# Substitutions in a minibinder against a histidine phosphatase family protein

The target was a histidine phosphatase family protein from Burkholderiaceae.

Target sequence: MKPSKVLIIRHGEKPGDPGTDALTDGAGLSTKGYERAGALAPYVPATFGKPDFLFATQASVHSNRPVETITPLASAIGLPIHDDHGDNEYGKLASKLISDDKYAGKLVLICWHHGKIPELAAALGGVPPEQHWPPTTFDRVWILDYTQASNTAILVRNQPQRLLFGDTSQ

Starting minibinder: NVNYNDPADVLVHYILEKFGPEKAYRKFRVTARRVRRKLEFGLIRDEELRREAERRLEVLLEVIEELERRLRQ

Co-folded model of the target and the binder:
Amino acid sequence: MKPSKVLIIRHGEKPGDPGTDALTDGAGLSTKGYERAGALAPYVPATFGKPDFLFATQASVHSNRPVETITPLASAIGLPIHDDHGDNEYGKLASKLISDDKYAGKLVLICWHHGKIPELAAALGGVPPEQHWPPTTFDRVWILDYTQASNTAILVRNQPQRLLFGDTSQ
Amino acid sequence: NVNYNDPADVLVHYILEKFGPEKAYRKFRVTARRVRRKLEFGLIRDEELRREAERRLEVLLEVIEELERRLRQ
């Protein structure tokens, strides 16, 4: 019934973040954010296997960054991006993923906004590794591995991407 | 066709589609110059961070090279 794994990432760097540039139209990524989007395309399949499904937070007037962040990955693996849920609809997405047999045994990647990633992980049955996703952090993958699950909540792993200059090593 | 095993090639095709060659070139040339200046002036003293900045610069220079090639055509 449940997926094999769910991977959660934040969208790439945005204009105005430290160490970035303001090269977008305000709703998109910074130059560094586009570099991250490009690097994610080979990284995700090589590290975790090809995702079976890709989800991103629905675009708003303020942001299309989650979609933009995984668009190169989507192209690389020939999959659509499912962006039918807004930032506050993380619970609806989580319920769908853990109850619909379509996702049973599948590898799912979700790109979201940092403010709701802990709640999304919890709704997916995970114990978040931190209470908050830090607002200055773009280089982590939170991993729910249902193949290792007991009858209790899943301890969400927090893994470095190590893709770009300034990424953490730990 | 896009070489999806090469981050530089993925990036260049994506930003070309999104911005066109002229705007993409201007945006990414500025970024590469900033990274290069930090390396040249010894402003990144940590060895691991310096190596990461060098790797980033290599990707950026490949992107810029391809953008220049497209602008010449």

Every structure and outcome described here was computed, and none was measured.

## Binder side chains around target Glu35 and Thr31

Round 1, Glu52Arg+Arg56Phe, was strongly disfavored by the calculation relative to the starting design. On binder helix 3, Glu52 had only grazed the target's Leu164 to Gly166 loop, whereas Arg56 had lain against target Phe165 and formed a salt bridge with target Glu35. The variant could not be placed reliably on the target. Phenylalanine cannot pair with a carboxylate, which suggests a cause, but the two substitutions were not separated.

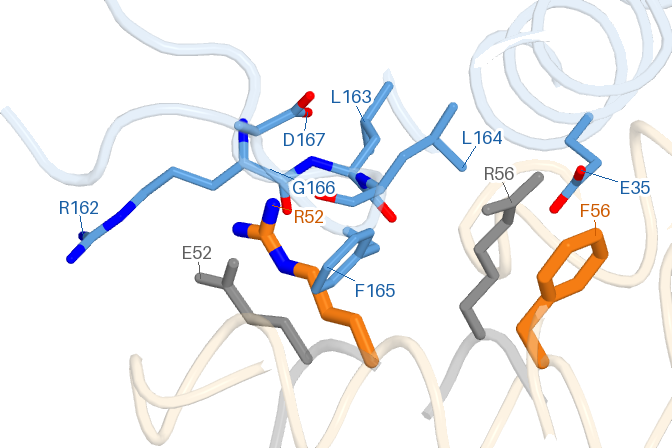
Glu52Arg+Arg56Phe overlaid on the earlier pose near target Glu35 and Phe165, with old side chains gray, new ones orange and target residues blue. Only one of the repeated predictions is pictured each time, with dashes for its possible hydrogen bonds; some don't hold up in repeat predictions, and the text doesn't count them.

In round 2, Phe28Arg+Arg56Leu was predicted to be strongly deleterious. It removed both the salt bridge and the helix 2 ring that had rested on target Thr31. No dependable binding arrangement emerged, and either loss could have contributed.

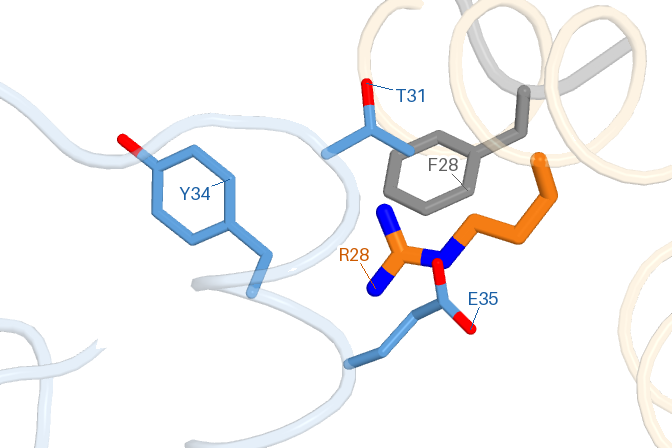
Phe28Arg overlaid on the earlier pose beside target Thr31, Tyr34 and Glu35.

The calculation disfavored Pro7Glu+Phe28Trp in round 3. On binder helix 1, Pro7 had touched target Pro42, while Glu7 met target Ala39. The larger Trp28 kept the contact with target Thr31, reached Tyr34 and hydrogen-bonded to Glu35. However, binder Ile15 and Lys18 lost their packing against target Tyr34 and Glu68, respectively, so local gains may have come at the expense of helix 1's fit.

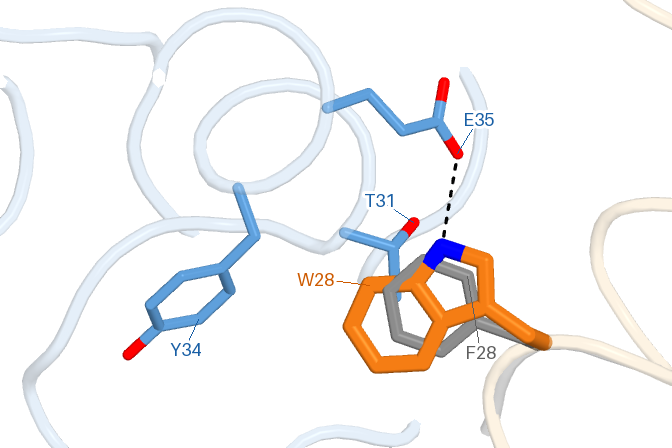
Phe28Trp beside target Thr31, Tyr34 and Glu35.

Round 4 tested Arg56Met alone, and it was strongly disfavored. Methionine is long and flexible like arginine but offers no charge to target Glu35, and the binder's position became uncertain.

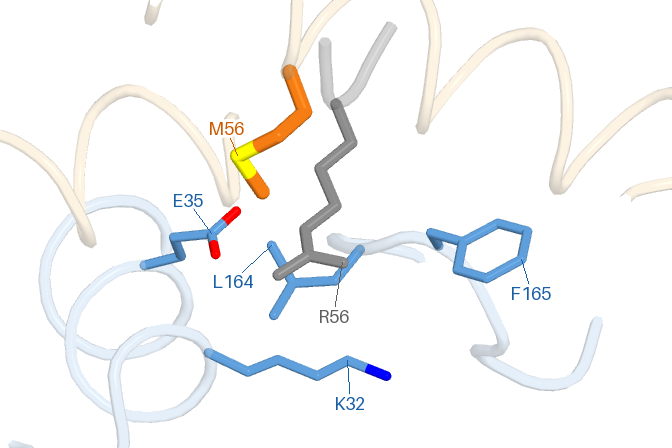
Arg56Met overlaid on the earlier pose near target Lys32, Glu35, Leu164 and Phe165.

Arg56Asn, in round 5, was also predicted to be strongly deleterious, again leaving no trustworthy complex. Asparagine is polar, but short and uncharged. Since neither a hydrophobic nor a neutral polar replacement served, the starting design probably relied on the salt bridge to target Glu35. It remained the best design so far.

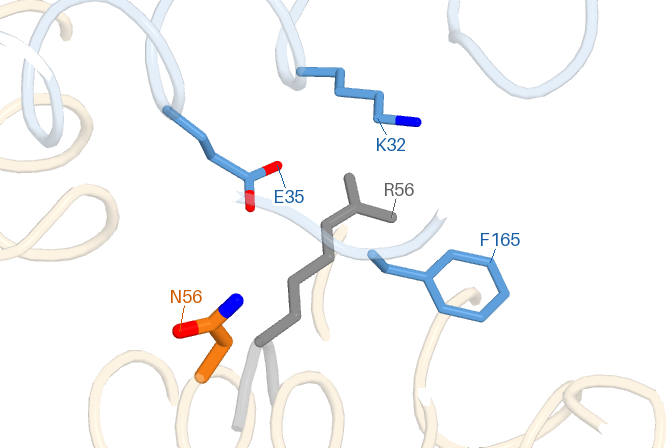
Arg56Asn overlaid on the earlier pose near target Lys32, Glu35 and Phe165.

Round 6 introduced Thr31Leu on binder helix 2, and the calculation favored it. The threonine had touched only the target's own Thr31, while the longer leucine also reached target Glu35. The binder shifted, bringing its Lys38 and Leu43 against target Phe165 and its Leu49 against target Leu164. In exchange, binder Phe28 left target Thr31, and binder Ala53 and Arg56 left Phe165. The benefit may have come from this new fit around the hydrophobic target loop. Thr31Leu was carried forward.

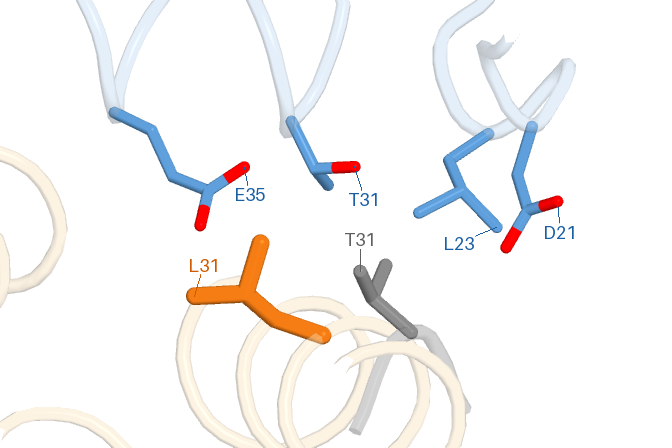
Binder Thr31Leu near target Asp21, Leu23, Thr31 and Glu35.

In round 7, Lys38Glu+Arg56Met was predicted to be beneficial and gave the new best design so far. On binder helix 2, Glu38 kept lysine's contact with target Phe165, added one with Leu164 and hydrogen-bonded to the Phe165 backbone, despite lying near the similarly charged target Glu35. Binder Met56 gave up the salt bridge and only brushed target Gly38. The pose moved again: binder Tyr4 traded packing on target Ser75 and Ala76 for a backbone hydrogen bond to Ser75, and binder Pro7 left target Ala39 for Ala41 and Ala76.

Neither substitution can be credited alone. Still, Arg56Met had been strongly disfavored in round 4, so its effect evidently depended on the surrounding sequence.

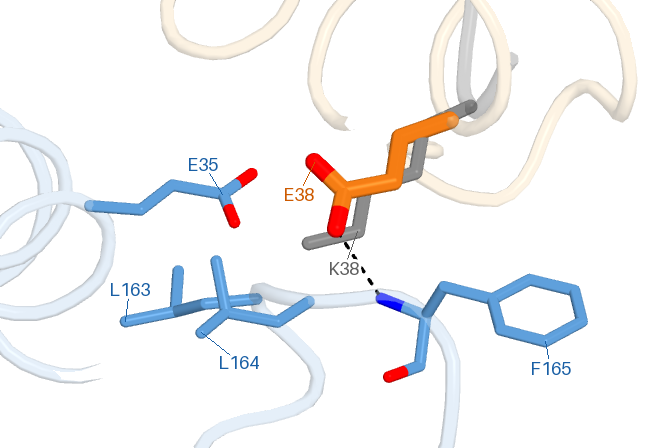
Lys38Glu near target Glu35, Leu163, Leu164 and Phe165, with the old binder overlaid on the new pose.

Round 8, the reversal Leu31Thr, was favored by the calculation. Leucine had pressed against target Thr31 and Glu35, which the restored threonine scarcely reached. In another shift, binder Tyr4 settled back onto target Ser75 and Ala76, and binder Pro7 returned to target Ala39. Bulk that had helped earlier may have become a hindrance once binder positions 38 and 56 changed. In this design, binder Arg34 supplied a salt bridge to target Glu35, which plausibly made Arg56 dispensable. The best design so far now carried only Lys38Glu+Arg56Met.

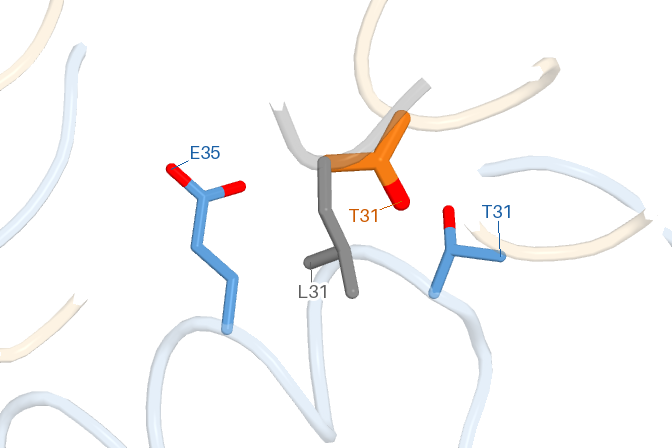
Binder Leu31Thr beside target Thr31 and Glu35.

## Around target Phe165

Ile44Leu was predicted to be neutral in round 9 and was not kept. Both isomers reached target Phe165 from the binder loop after helix 2, suggesting that branching mattered little there. Binder Arg34 gained a salt bridge with target Asp21, while binder Leu43 lost its contact with Phe165.

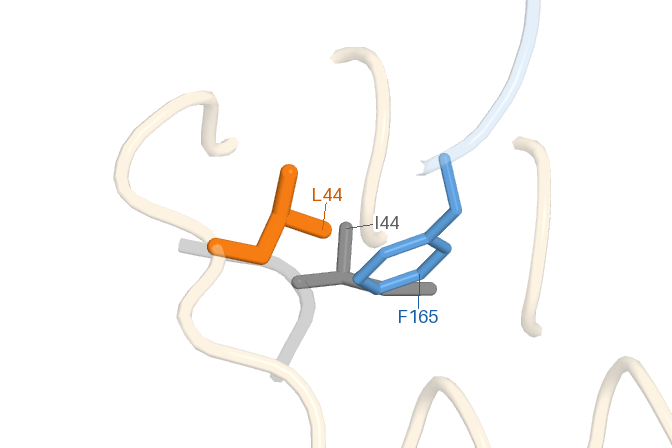
Ile44Leu beside target Phe165.

The calculation strongly disfavored Glu38Leu in round 10. Binder Glu38 had rested against target Phe165, and although leucine might seem a natural partner for that ring, the variant had no reliable placement. Both lysine and glutamate had been accommodated here, so the position may need a flexible stem for packing with a polar tip that can face water.

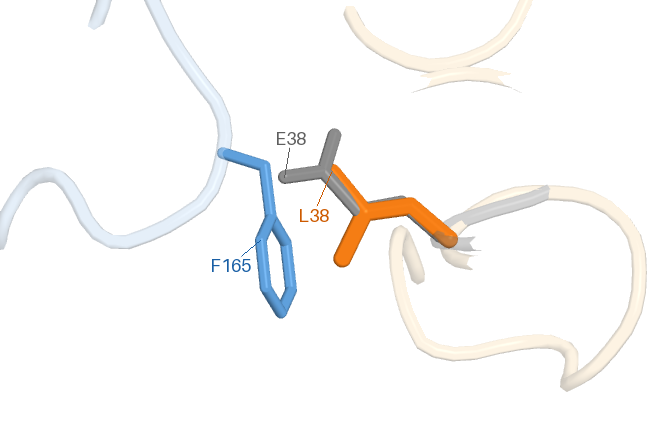
Glu38Leu overlaid on the earlier pose beside target Phe165.

## Binder helix 1 and the loop after helix 2

Round 11, Leu11Phe, came out neutral in the calculation and was set aside. Either side chain on binder helix 1 lay against target Tyr34 and Glu35, and binder Met56 gained a contact with Glu35. There appeared to be room for a ring, but no reward for it.

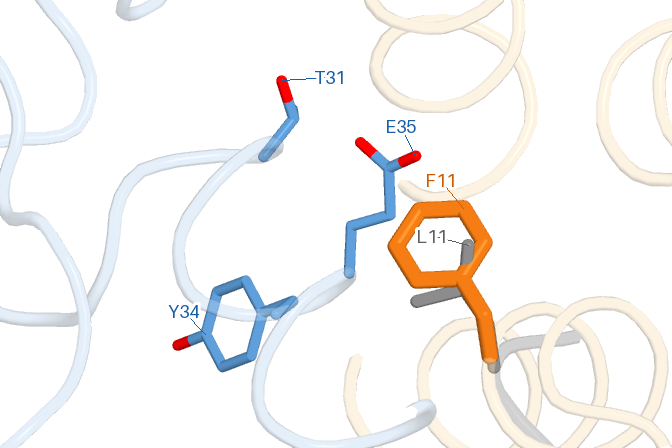
Leu11Phe near target Thr31, Tyr34 and Glu35.

In round 12, Pro7Ile was predicted to be strongly deleterious. Isoleucine touched target Ala39 and Pro42 just as proline had, so the local contacts do not explain the result. Elsewhere, binder Tyr4 and Leu49 parted from target Ser75 and Leu164, respectively, and binder Arg34 lost its hydrogen bond to target Thr31. Proline restricts the backbone and often suits the start of a helix, so it may have helped set the binder's orientation.

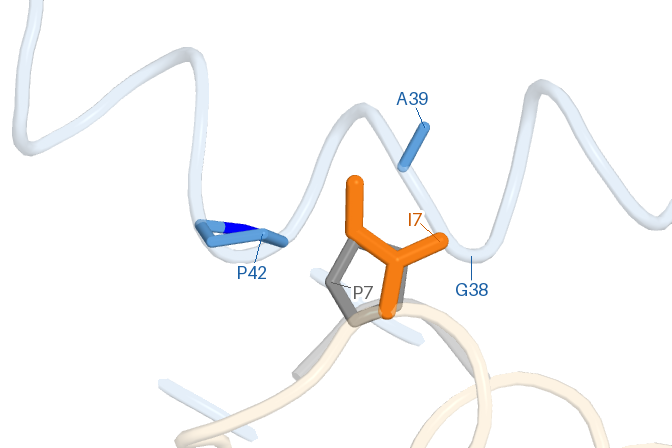
Pro7Ile near target Gly38, Ala39 and Pro42.

Leu43Glu, in round 13, was predicted to be neutral and was not adopted. Leucine in this binder loop had leaned on target Phe165, whereas glutamate hardly met it. That contact seemed expendable, perhaps because binder Glu38 and Ile44 also covered the ring.

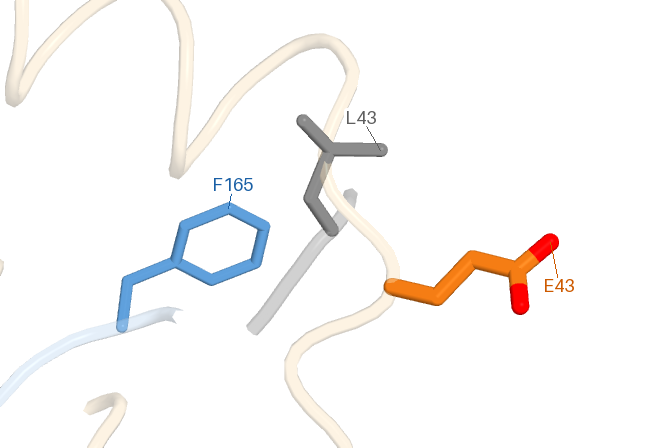
Leu43Glu beside target Phe165.

Round 14 brought Phe19Leu, which the calculation strongly disfavored. At the end of binder helix 1, phenylalanine had spanned target Asp25 and Tyr34, but leucine touched only target Ala27. Binder Arg34 also lost its hydrogen bond to target Thr31 and its packing on Lys32, although binder Thr31 gained contact with target Glu35. The broad aromatic ring probably provided a fit against Tyr34 that the smaller side chain could not reproduce.

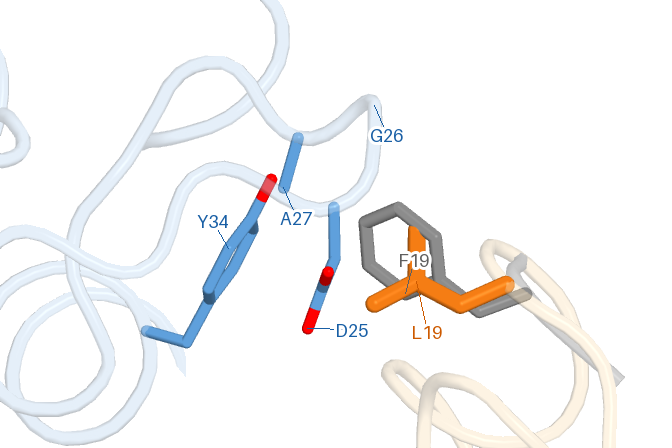
Phe19Leu near target Asp25, Gly26, Ala27 and Tyr34.

## Binder helix 2 and its surroundings

Lys23Ser was neither favored nor disfavored in round 15. Neither residue, early in binder helix 2, made a lasting target contact. Binder Leu49 lost its contact with target Leu164 at no evident cost.

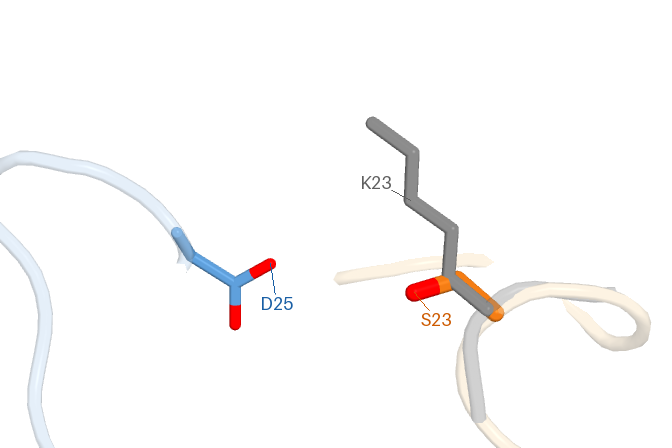
Lys23Ser with target Asp25.

Round 16 tried Lys23Met, also predicted to be neutral. Methionine likewise found no steady partner, and the same Leu49 contact disappeared. Charged, small polar and hydrophobic residues thus fared alike, as expected of a position outside the interface. Lys23 was retained.

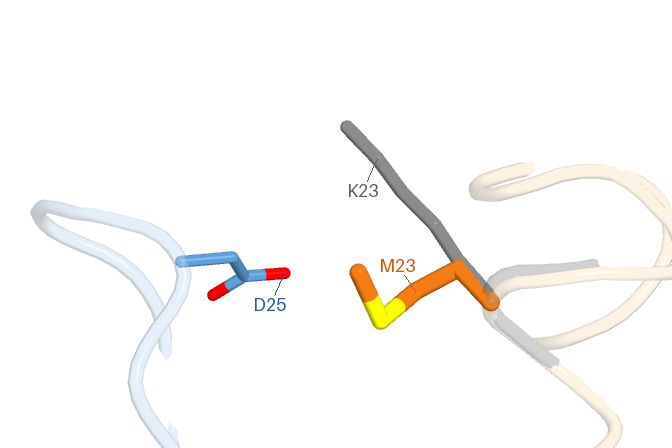
Lys23Met with target Asp25.

In round 17, Thr31Glu+Leu43Met was strongly disfavored. Where binder Thr31 had made only glancing contact, Glu31 packed against target Thr31 and hydrogen-bonded to it, but also brought negative charge close to target Glu35. Binder Met43 did not keep leucine's hold on target Phe165. Among other rearrangements, binder Val30 and Arg34 lost their contacts with target Thr31, and Arg34 approached the positive target Lys32. Charge repulsion is a plausible cause, especially as position 43 had tolerated glutamate, but neither substitution was tested alone.

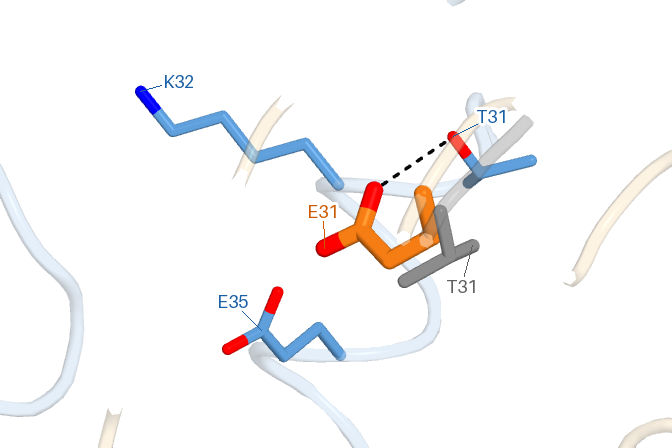
Binder Thr31Glu near target Thr31, Lys32 and Glu35.

The prediction for Arg70Glu in round 18 was neutral, and it was not kept. Neither side chain, near the end of binder helix 3, engaged the target, which probably explains why reversing the charge mattered little. Binder Met56 gained a contact with target Glu35, without apparent benefit.

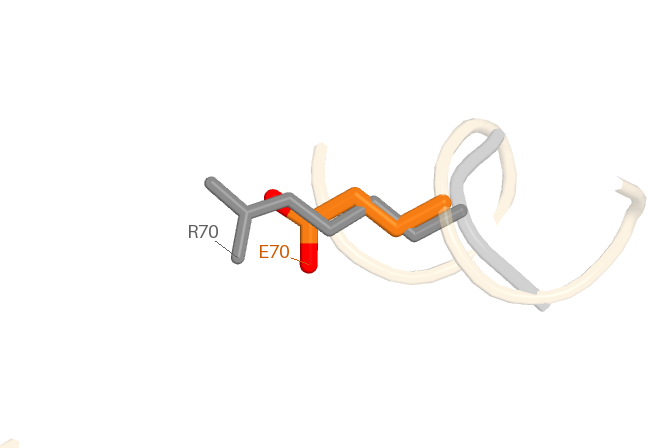
Arg70Glu, with no target residue near enough to be drawn.

## The interface as a whole

The best design overall was the one reached in round 8. It differed from the start by Lys38Glu+Arg56Met, was strongly favored over it and had a confidently predicted interface.

Final sequence: NVNYNDPADVLVHYILEKFGPEKAYRKFRVTARRVRRELEFGLIRDEELRREAERMLEVLLEVIEELERRLRQ

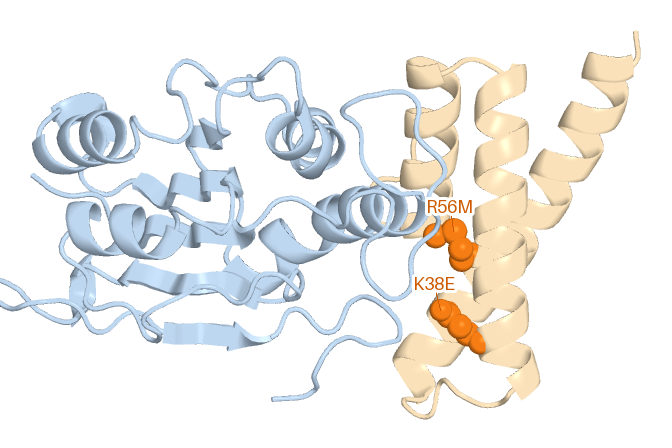
The final complex, with the target pale blue, the binder pale orange and the side chains changed by Lys38Glu+Arg56Met as orange spheres.

The predictions favor a largely hydrophobic helix 1 face, with binder Leu11, Tyr14, Ile15 and Phe19 gathered around target Tyr34, and binder Lys18 paired with target Glu68. Binder Tyr4, Pro7 and Val10 extend this surface across the target helices. Proline is preferred at position 7 and phenylalanine over leucine at 19, while 11 accepts either leucine or phenylalanine.

They also favor a positive partner for target Glu35, supplied by binder Arg56 at the start and Arg34 at the end, when binder Lys27 also paired with target Asp25. Target Phe165 is best met by a long, polar-tipped side chain at binder position 38 and a hydrophobic one at 44. Binder positions 23, 43 and 70 appear more permissive.

The predictions argue against leaving target Glu35 without a countercharge, placing leucine at binder position 38 and, less certainly, placing an acid at 31, where the final design preferred a small threonine. These preferences depend on context, as binder positions 31 and 56 showed, so a substitution is worth reassessing whenever the pose shifts.